The starting design is a 113-residue nanobody, modelled against an IclR helix-turn-helix domain-containing protein from Bradyrhizobium.

Target sequence: MPQQPPKLYYIARLWIELSQQLERTMIPSTRARPSARSGLVQVGTAVFIGTVEDRPMTATNVADYIGIPRSTVIRHLRTLRRDGRVQEIGGALYRTSSRQLERMLRQDHRTAVKLVRSTSERLSRS

Starting nanobody: DVQLQASGGGSVQAGGSLRLSCVASQNIADFVRLGWYRQVPGSQRERVALILRDYIFYAGSVEGRFTISRDNAKNSIYLQMNNLKPEDSAVYYCRAIDDNDYWGQGTQVTVSS

Structure prediction before any mutation:
Amino acid sequence: MPQQPPKLYYIARLWIELSQQLERTMIPSTRARPSARSGLVQVGTAVFIGTVEDRPMTATNVADYIGIPRSTVIRHLRTLRRDGRVQEIGGALYRTSSRQLERMLRQDHRTAVKLVRSTSERLSRS
Amino acid sequence: DVQLQASGGGSVQAGGSLRLSCVASQNIADFVRLGWYRQVPGSQRERVALILRDYIFYAGSVEGRFTISRDNAKNSIYLQMNNLKPEDSAVYYCRAIDDNDYWGQGTQVTVSS
Repeated sequence: MPQQPPKLYYIARLWIELSQQLERTMIPSTRARPSARSGLVQVGTAVFIGTVEDRPMTATNVADYIGIPRSTVIRHLRTLRRDGRVQEIGGALYRTSSRQLERMLRQDHRTAVKLVRSTSERLSRS
Repeated sequence: DVQLQASGGGSVQAGGSLRLSCVASQNIADFVRLGWYRQVPGSQRERVALILRDYIFYAGSVEGRFTISRDNAKNSIYLQMNNLKPEDSAVYYCRAIDDNDYWGQGTQVTVSS
């Protein structure tokens, strides 16, 4: 009998497909080069998490959290700020702008939820 | 510029209830985040309850006892506080967040055993 694909296969697929969903959510209509988009999504996502938790982050906090050099985080924060995705709120703290937050929370996330649920089911059977 | 006026605090015995109100000078429907925080002297201000659009978050210590709500027609935010405990004693602050942070002046809640 053919073996089921390994669990790592399903996890890797989920990561790729969720990353595509997060890109559309965090940096819609970005003019950034393709090589910069992963870092922008990571930084934007980290800042969003801090915003929801009411713990705004410094560039250092973000760098430590996601494992990207602080100079790279600063460059991405400038891009995200210019594009209206994040705002600086004194003391070099960053949070997701209210406009971006409203847009993101209004979006339909059923595709991402379905990806997670279907992956969880496949991992239980494999 | 937005002004928030908090009220409804007072003294109550343990097990009692209080309802806090916060009236905004502008339309609260414009705010993505609305909440109640509390502070005991010598401690940092802590989040008690938050409305993030359609999502509501509570601190674990108050979940099931406190209810945050809003009335957009009255530009008001409420905190219904039931089964109060002495550890709930604090100054309670309402907060509204858009691209700026706005805080109410605070209202004292004192719960005696």

Residues are numbered sequentially along each chain, without an antibody numbering scheme. Every structure and outcome here comes from computation, and none has been measured in an experiment.

The binder's V32 in CDR1, with L52, R53 and Y55 in CDR2, rests along a target helix carrying S98, L101, E102, L105 and R106. Nearby, the target's loop residue D54 forms salt bridges with the binder's R33 and R95 and a hydrogen bond with its framework residue Y37. In CDR3, D98 and D99 make backbone hydrogen bonds, while D101 pairs with the target's own R95. Each variant is compared with the parent sequence, meaning the best design so far.

What happens to binding if we change R to T at position 53 and D to Q at position 101? Predicted binding decreases. In the parent sequence, the binder's R53 lies against the target's E102, L105 and R106 and forms a salt bridge with E102, while D101 forms another with the target's R95. The variant gives up both charges and has no confidently modelled pose. This comparison alone cannot divide the blame.

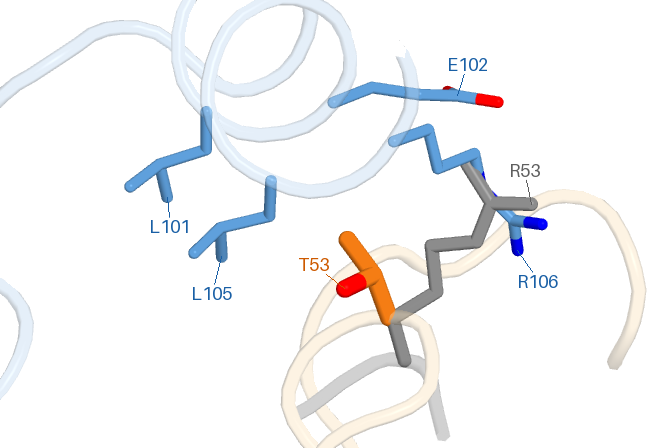
R to T at position 53 beside target L101, E102, L105 and R106, with the old side chain in gray, the new one in orange and target residues in blue. The close-ups each come from a single predicted structure, whose polar contacts are dashed; only those that persist from model to model count as bonds in the text.

True or false: L to F at position 52 would cost the binder some of its binding. True, binding is predicted to drop. This CDR2 leucine nestles against the target's V52, L101 and L105. Phenylalanine is also hydrophobic, but its rigid ring may be too bulky for that space. That remains an inference, since the variant cannot be placed on the target with confidence.

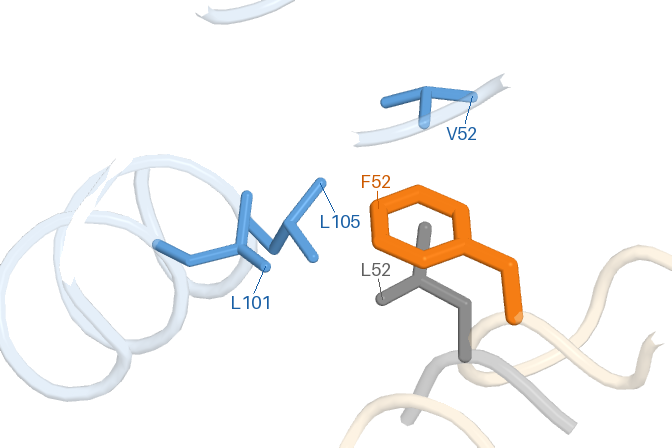
L to F at position 52, with target V52, L101 and L105.

Does D to S at position 101 hurt binding? Yes, the prediction is that it does. Serine is short and neutral, so it cannot reproduce the salt bridge between this CDR3 aspartate and the target's R95. No reliable pose emerges, which suggests that the charge pair helps hold the complex in place.

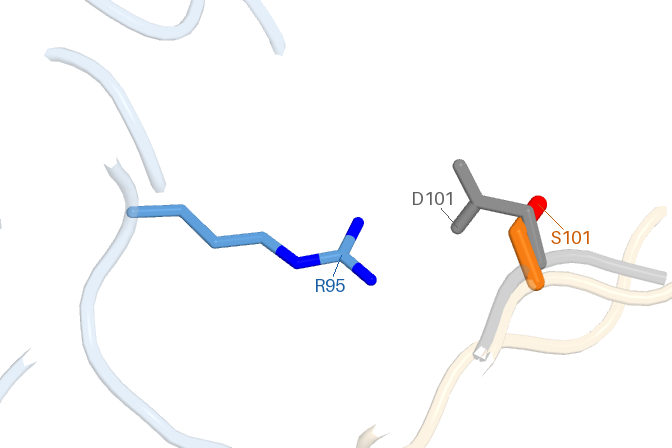
D to S at position 101, with target R95.

What's the verdict on R to F at position 95 together with D to L at position 101? Unfavorable, with weaker predicted binding. These two CDR3 residues form salt bridges to the target's D54 and R95, respectively. Hydrophobic replacements offer neither target residue a countercharge, a plausible reason why the model finds no convincing arrangement, though the edits' separate effects are unknown.

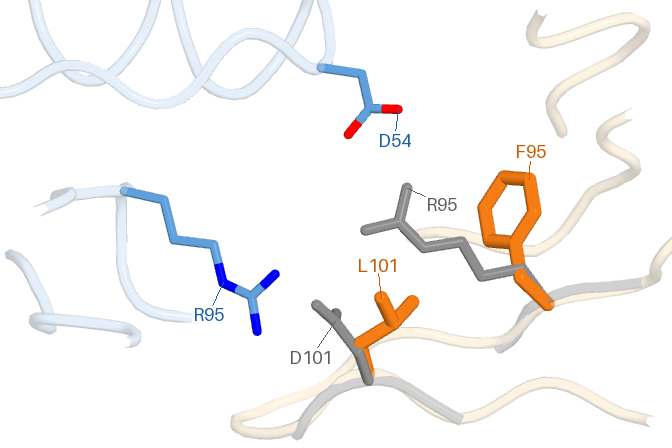
R to F at position 95 and D to L at position 101, laid onto the earlier design's pose, with target D54 and R95.

How do F to Y at position 57 and D to A at position 99 alter the interaction? The modelled interaction is diminished. The binder's F57 in CDR2 only grazes the target's V52, while D99 hydrogen-bonds through its backbone to the target's Q87 and S98 and also bonds to the backbone of S98. The edits add a hydroxyl beside a hydrophobic residue and remove a carboxylate. Either could matter, and the variant's pose is too uncertain to say which.

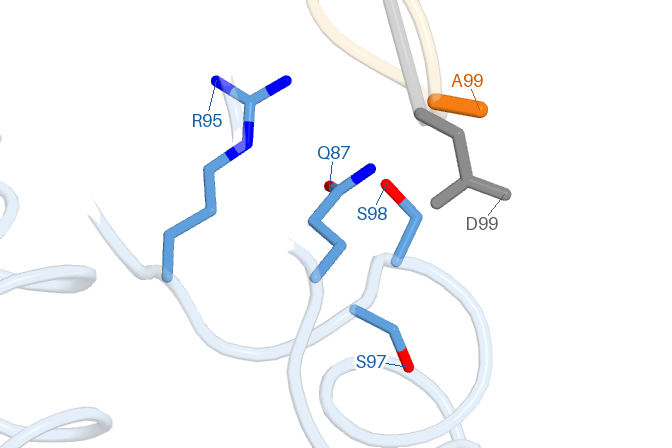
D to A at position 99, laid onto the earlier design's pose, with target Q87, R95, S97 and S98.

What happens with D to Q at position 101 on its own? Computed binding decreases. Glutamine can form hydrogen bonds but has no negative charge to offer the target's R95, and again the pose is unresolved. This edit is enough to cause a loss without the change at position 53, so the effect of threonine there stays unknown.

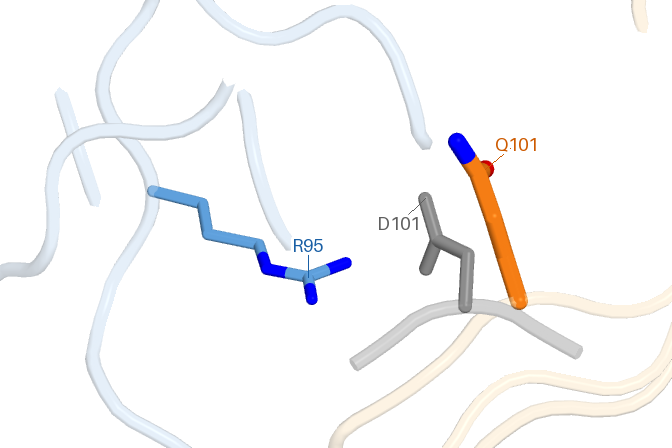
D to Q at position 101, with target R95.

True or false: F to M at position 57 would weaken binding. False; the binder is predicted to gain. Where phenylalanine only brushes the target's V52, methionine packs against it, perhaps because a flexible chain fits where a ring cannot. The binder's Y55 also gains packing and a hydrogen bond with the target's H109, while its L52 loses contact with the target's L101. M57 joins the parent sequence.

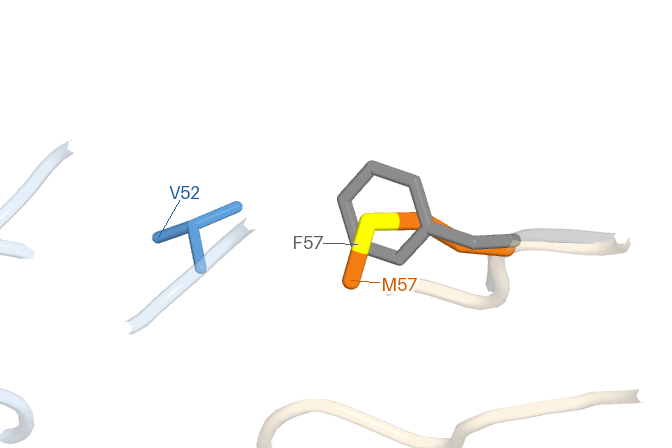
F to M at position 57, with target V52.

Does V to T at position 32 hurt binding? Yes, predicted binding suffers. The binder's valine touches the target's S98 and L101, whereas threonine keeps only L101. The binder's L52 regains L101, but Y55 loses its hold on H109, and D98 loses a hydrogen bond to S98. The two side chains are similar in shape, so swapping a methyl for a hydroxyl probably makes this one too polar for its spot.

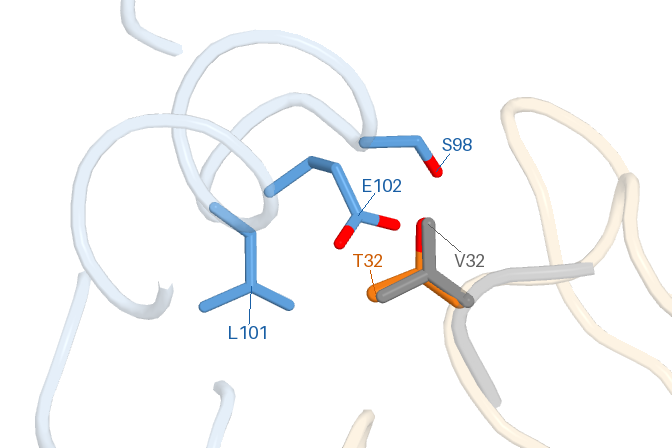
V to T at position 32, with target S98, L101 and E102.

What's the verdict on L to A at position 50? Favorable: predicted binding improves greatly. This CDR2 leucine has only a glancing contact with the target's V52, and alanine has no steady contact at all. The binder's framework residue R47 now packs on the target's D54, while M57 loses V52 and D98 loses a hydrogen bond to S98. A smaller side chain may let the surfaces settle together, but the contacts do not explain so large a gain. A50 is carried forward.

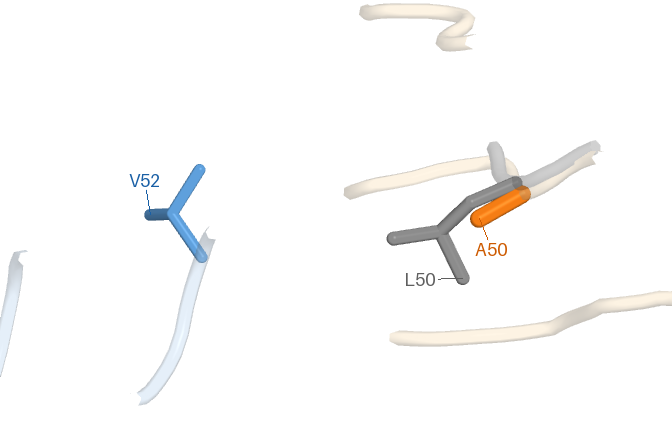
L to A at position 50, with target V52.

How do R to N at position 33 and Y to F at position 55 alter the interaction? It is enhanced in the prediction. The binder's R33 hydrogen-bonds to the target's T51 backbone and touches L101, but also sits near the like-charged target R95. Asparagine keeps none of these contacts. At position 55, phenylalanine preserves the packing on the target's L105 and H109 without tyrosine's hydrogen bond to H109.

Elsewhere, the binder's V32 gains the target's E102, L52 and M57 gain its V52, and L52 loses L105. Relief of charge repulsion may contribute, but neither edit can be credited alone. Both enter the parent sequence.

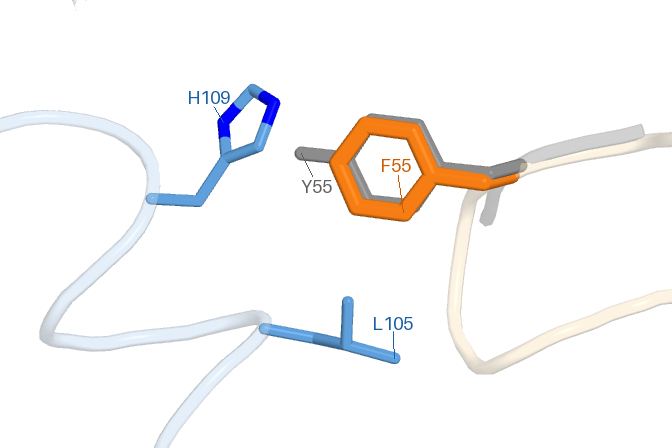
Y to F at position 55, with target L105 and H109.

What happens to binding with D to H at position 99? Predicted binding stays about the same. Histidine keeps the backbone hydrogen bond to the target's strand residue Q87 and adds another bond to the same residue. The extra bond brings no clear benefit, perhaps because it replaces one with water. The parent sequence keeps D99.

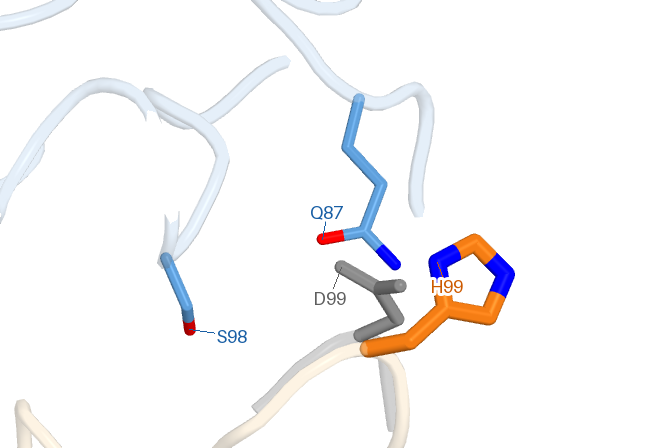
D to H at position 99, with target Q87 and S98.

True or false: D to Y at position 98 would cost some binding. False; binding is expected to hold roughly steady. Tyrosine retains the backbone hydrogen bond to the target's S98 and adds packing there. Meanwhile, the binder's V32 loses the target's E102, and I97 loses its own backbone bond to S98. The gains and losses may simply cancel, and D98 stays.

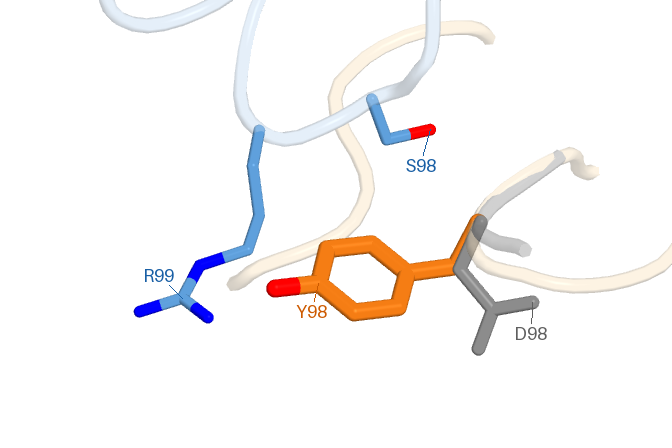
D to Y at position 98, with target S98 and R99.

Does V to L at position 32, combined with F to Q at position 55, hurt binding? Yes, predicted binding falls sharply. Of valine's target contacts with S98, L101 and E102, leucine retains only E102. Glutamine loses the ring's packing on L105 and scarcely reaches H109. The binder's M57 also loses V52, and I97 loses its backbone bond to S98. Both edited sites pack less well along the helix, so either or both could be responsible.

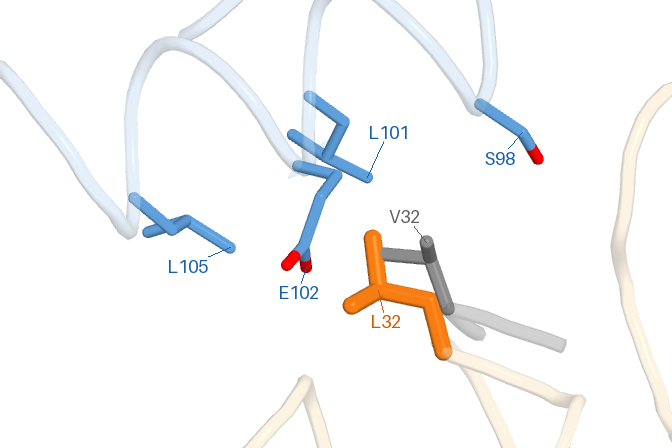
V to L at position 32, with target S98, L101, E102 and L105.

What's the verdict on D to Y at position 99? Unfavorable, as modelled binding weakens. Tyrosine keeps the backbone hydrogen bond to the target's Q87 and packs against that residue too, so the contacts do not account for the loss. Histidine is tolerated here, which argues against the missing negative charge as the sole cause.

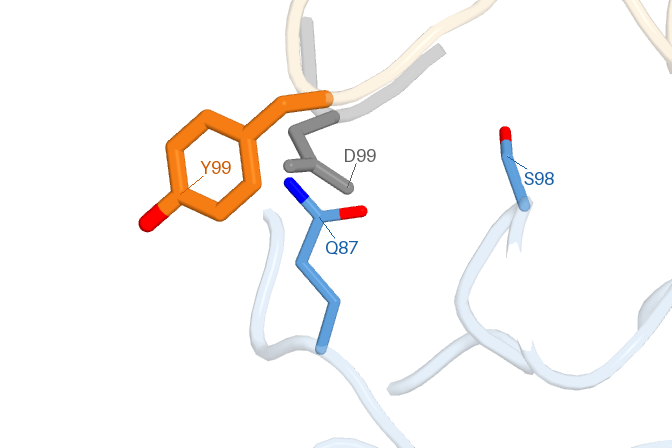
D to Y at position 99, with target Q87 and S98.

How does R to N at position 95 alter the interaction? The computed interaction is greatly diminished. The binder's arginine forms a salt bridge with the target's D54, while the shorter, neutral asparagine makes no lasting target contact. The edit also removes a positive charge near the target's R95, but the lost bridge appears to matter much more than that relief.

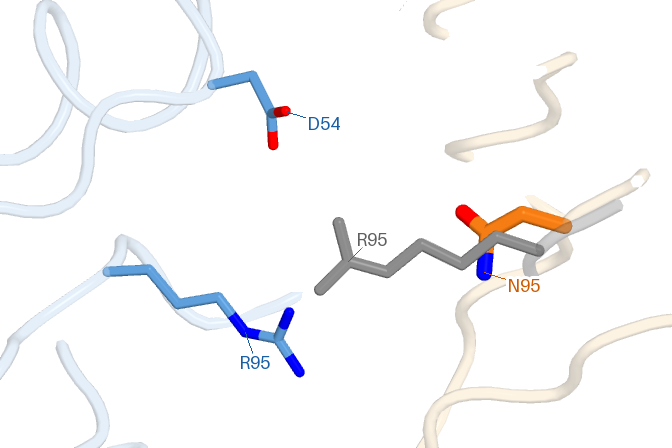
R to N at position 95, with target D54 and R95.

What happens if we introduce D to I at position 101? Predicted binding decreases. Isoleucine makes only marginal contact with the target's R95, in place of aspartate's salt bridge. The two R95 residues, binder and target, are no longer close, yet this does not rescue the variant. As with the other replacements here, the missing negative charge is the likely cause.

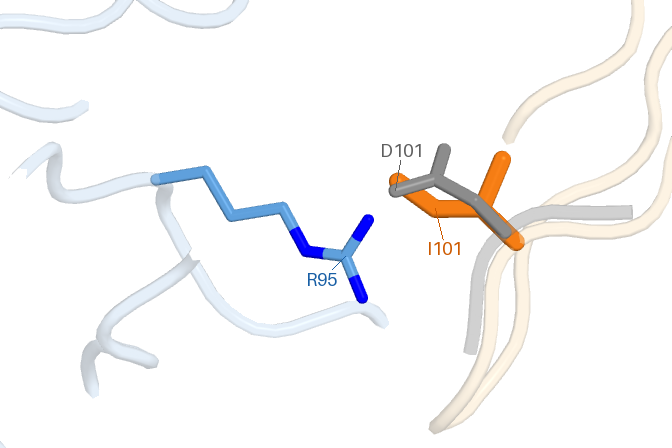
D to I at position 101, with target R95.

The best design overall carries R to N at position 33, L to A at position 50, Y to F at position 55 and F to M at position 57. It has a confidently modelled interface, and its predicted binding is far better than the starting design's.

Final nanobody: DVQLQASGGGSVQAGGSLRLSCVASQNIADFVNLGWYRQVPGSQRERVAAILRDFIMYAGSVEGRFTISRDNAKNSIYLQMNNLKPEDSAVYYCRAIDDNDYWGQGTQVTVSS

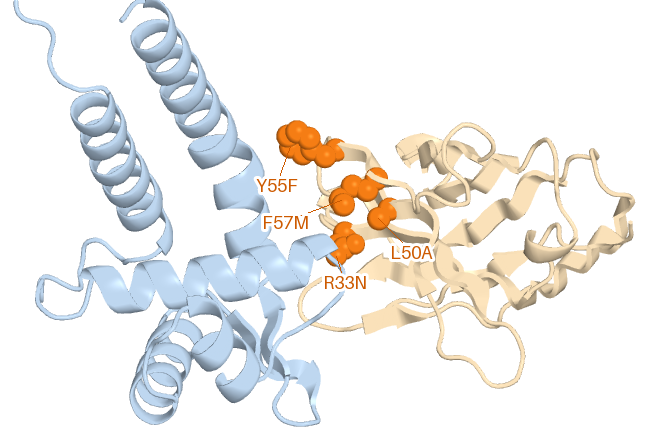
The whole final complex, with the target in pale blue, the binder in pale orange and side chains that differ from the start as orange spheres.

For this target, the predictions favor two complementary charges in CDR3: arginine at binder position 95 for the target's D54, and aspartate at 101 for the target's R95. Every variant that neutralizes either fares worse. The binder's Y37 and R47 also contact D54, and R53 pairs with E102, though their individual contributions are untested. The backbone of positions 97 to 99 bonds to the target's S98 and Q87, with room for tyrosine at 98 or histidine at 99 but no clear reward for either.

Around these polar contacts, the predictions favor well-fitted hydrophobic side chains: valine at 32 against the target's S98, L101 and E102, leucine at 52 and methionine at 57 near its V52, and an aromatic ring at 55 over its L105 and H109. Position 50 does better with a small alanine, and 33 can do without arginine, at least alongside F55. They argue against threonine at 32, phenylalanine at 52, tyrosine at 99 and the pairing of leucine at 32 with glutamine at 55.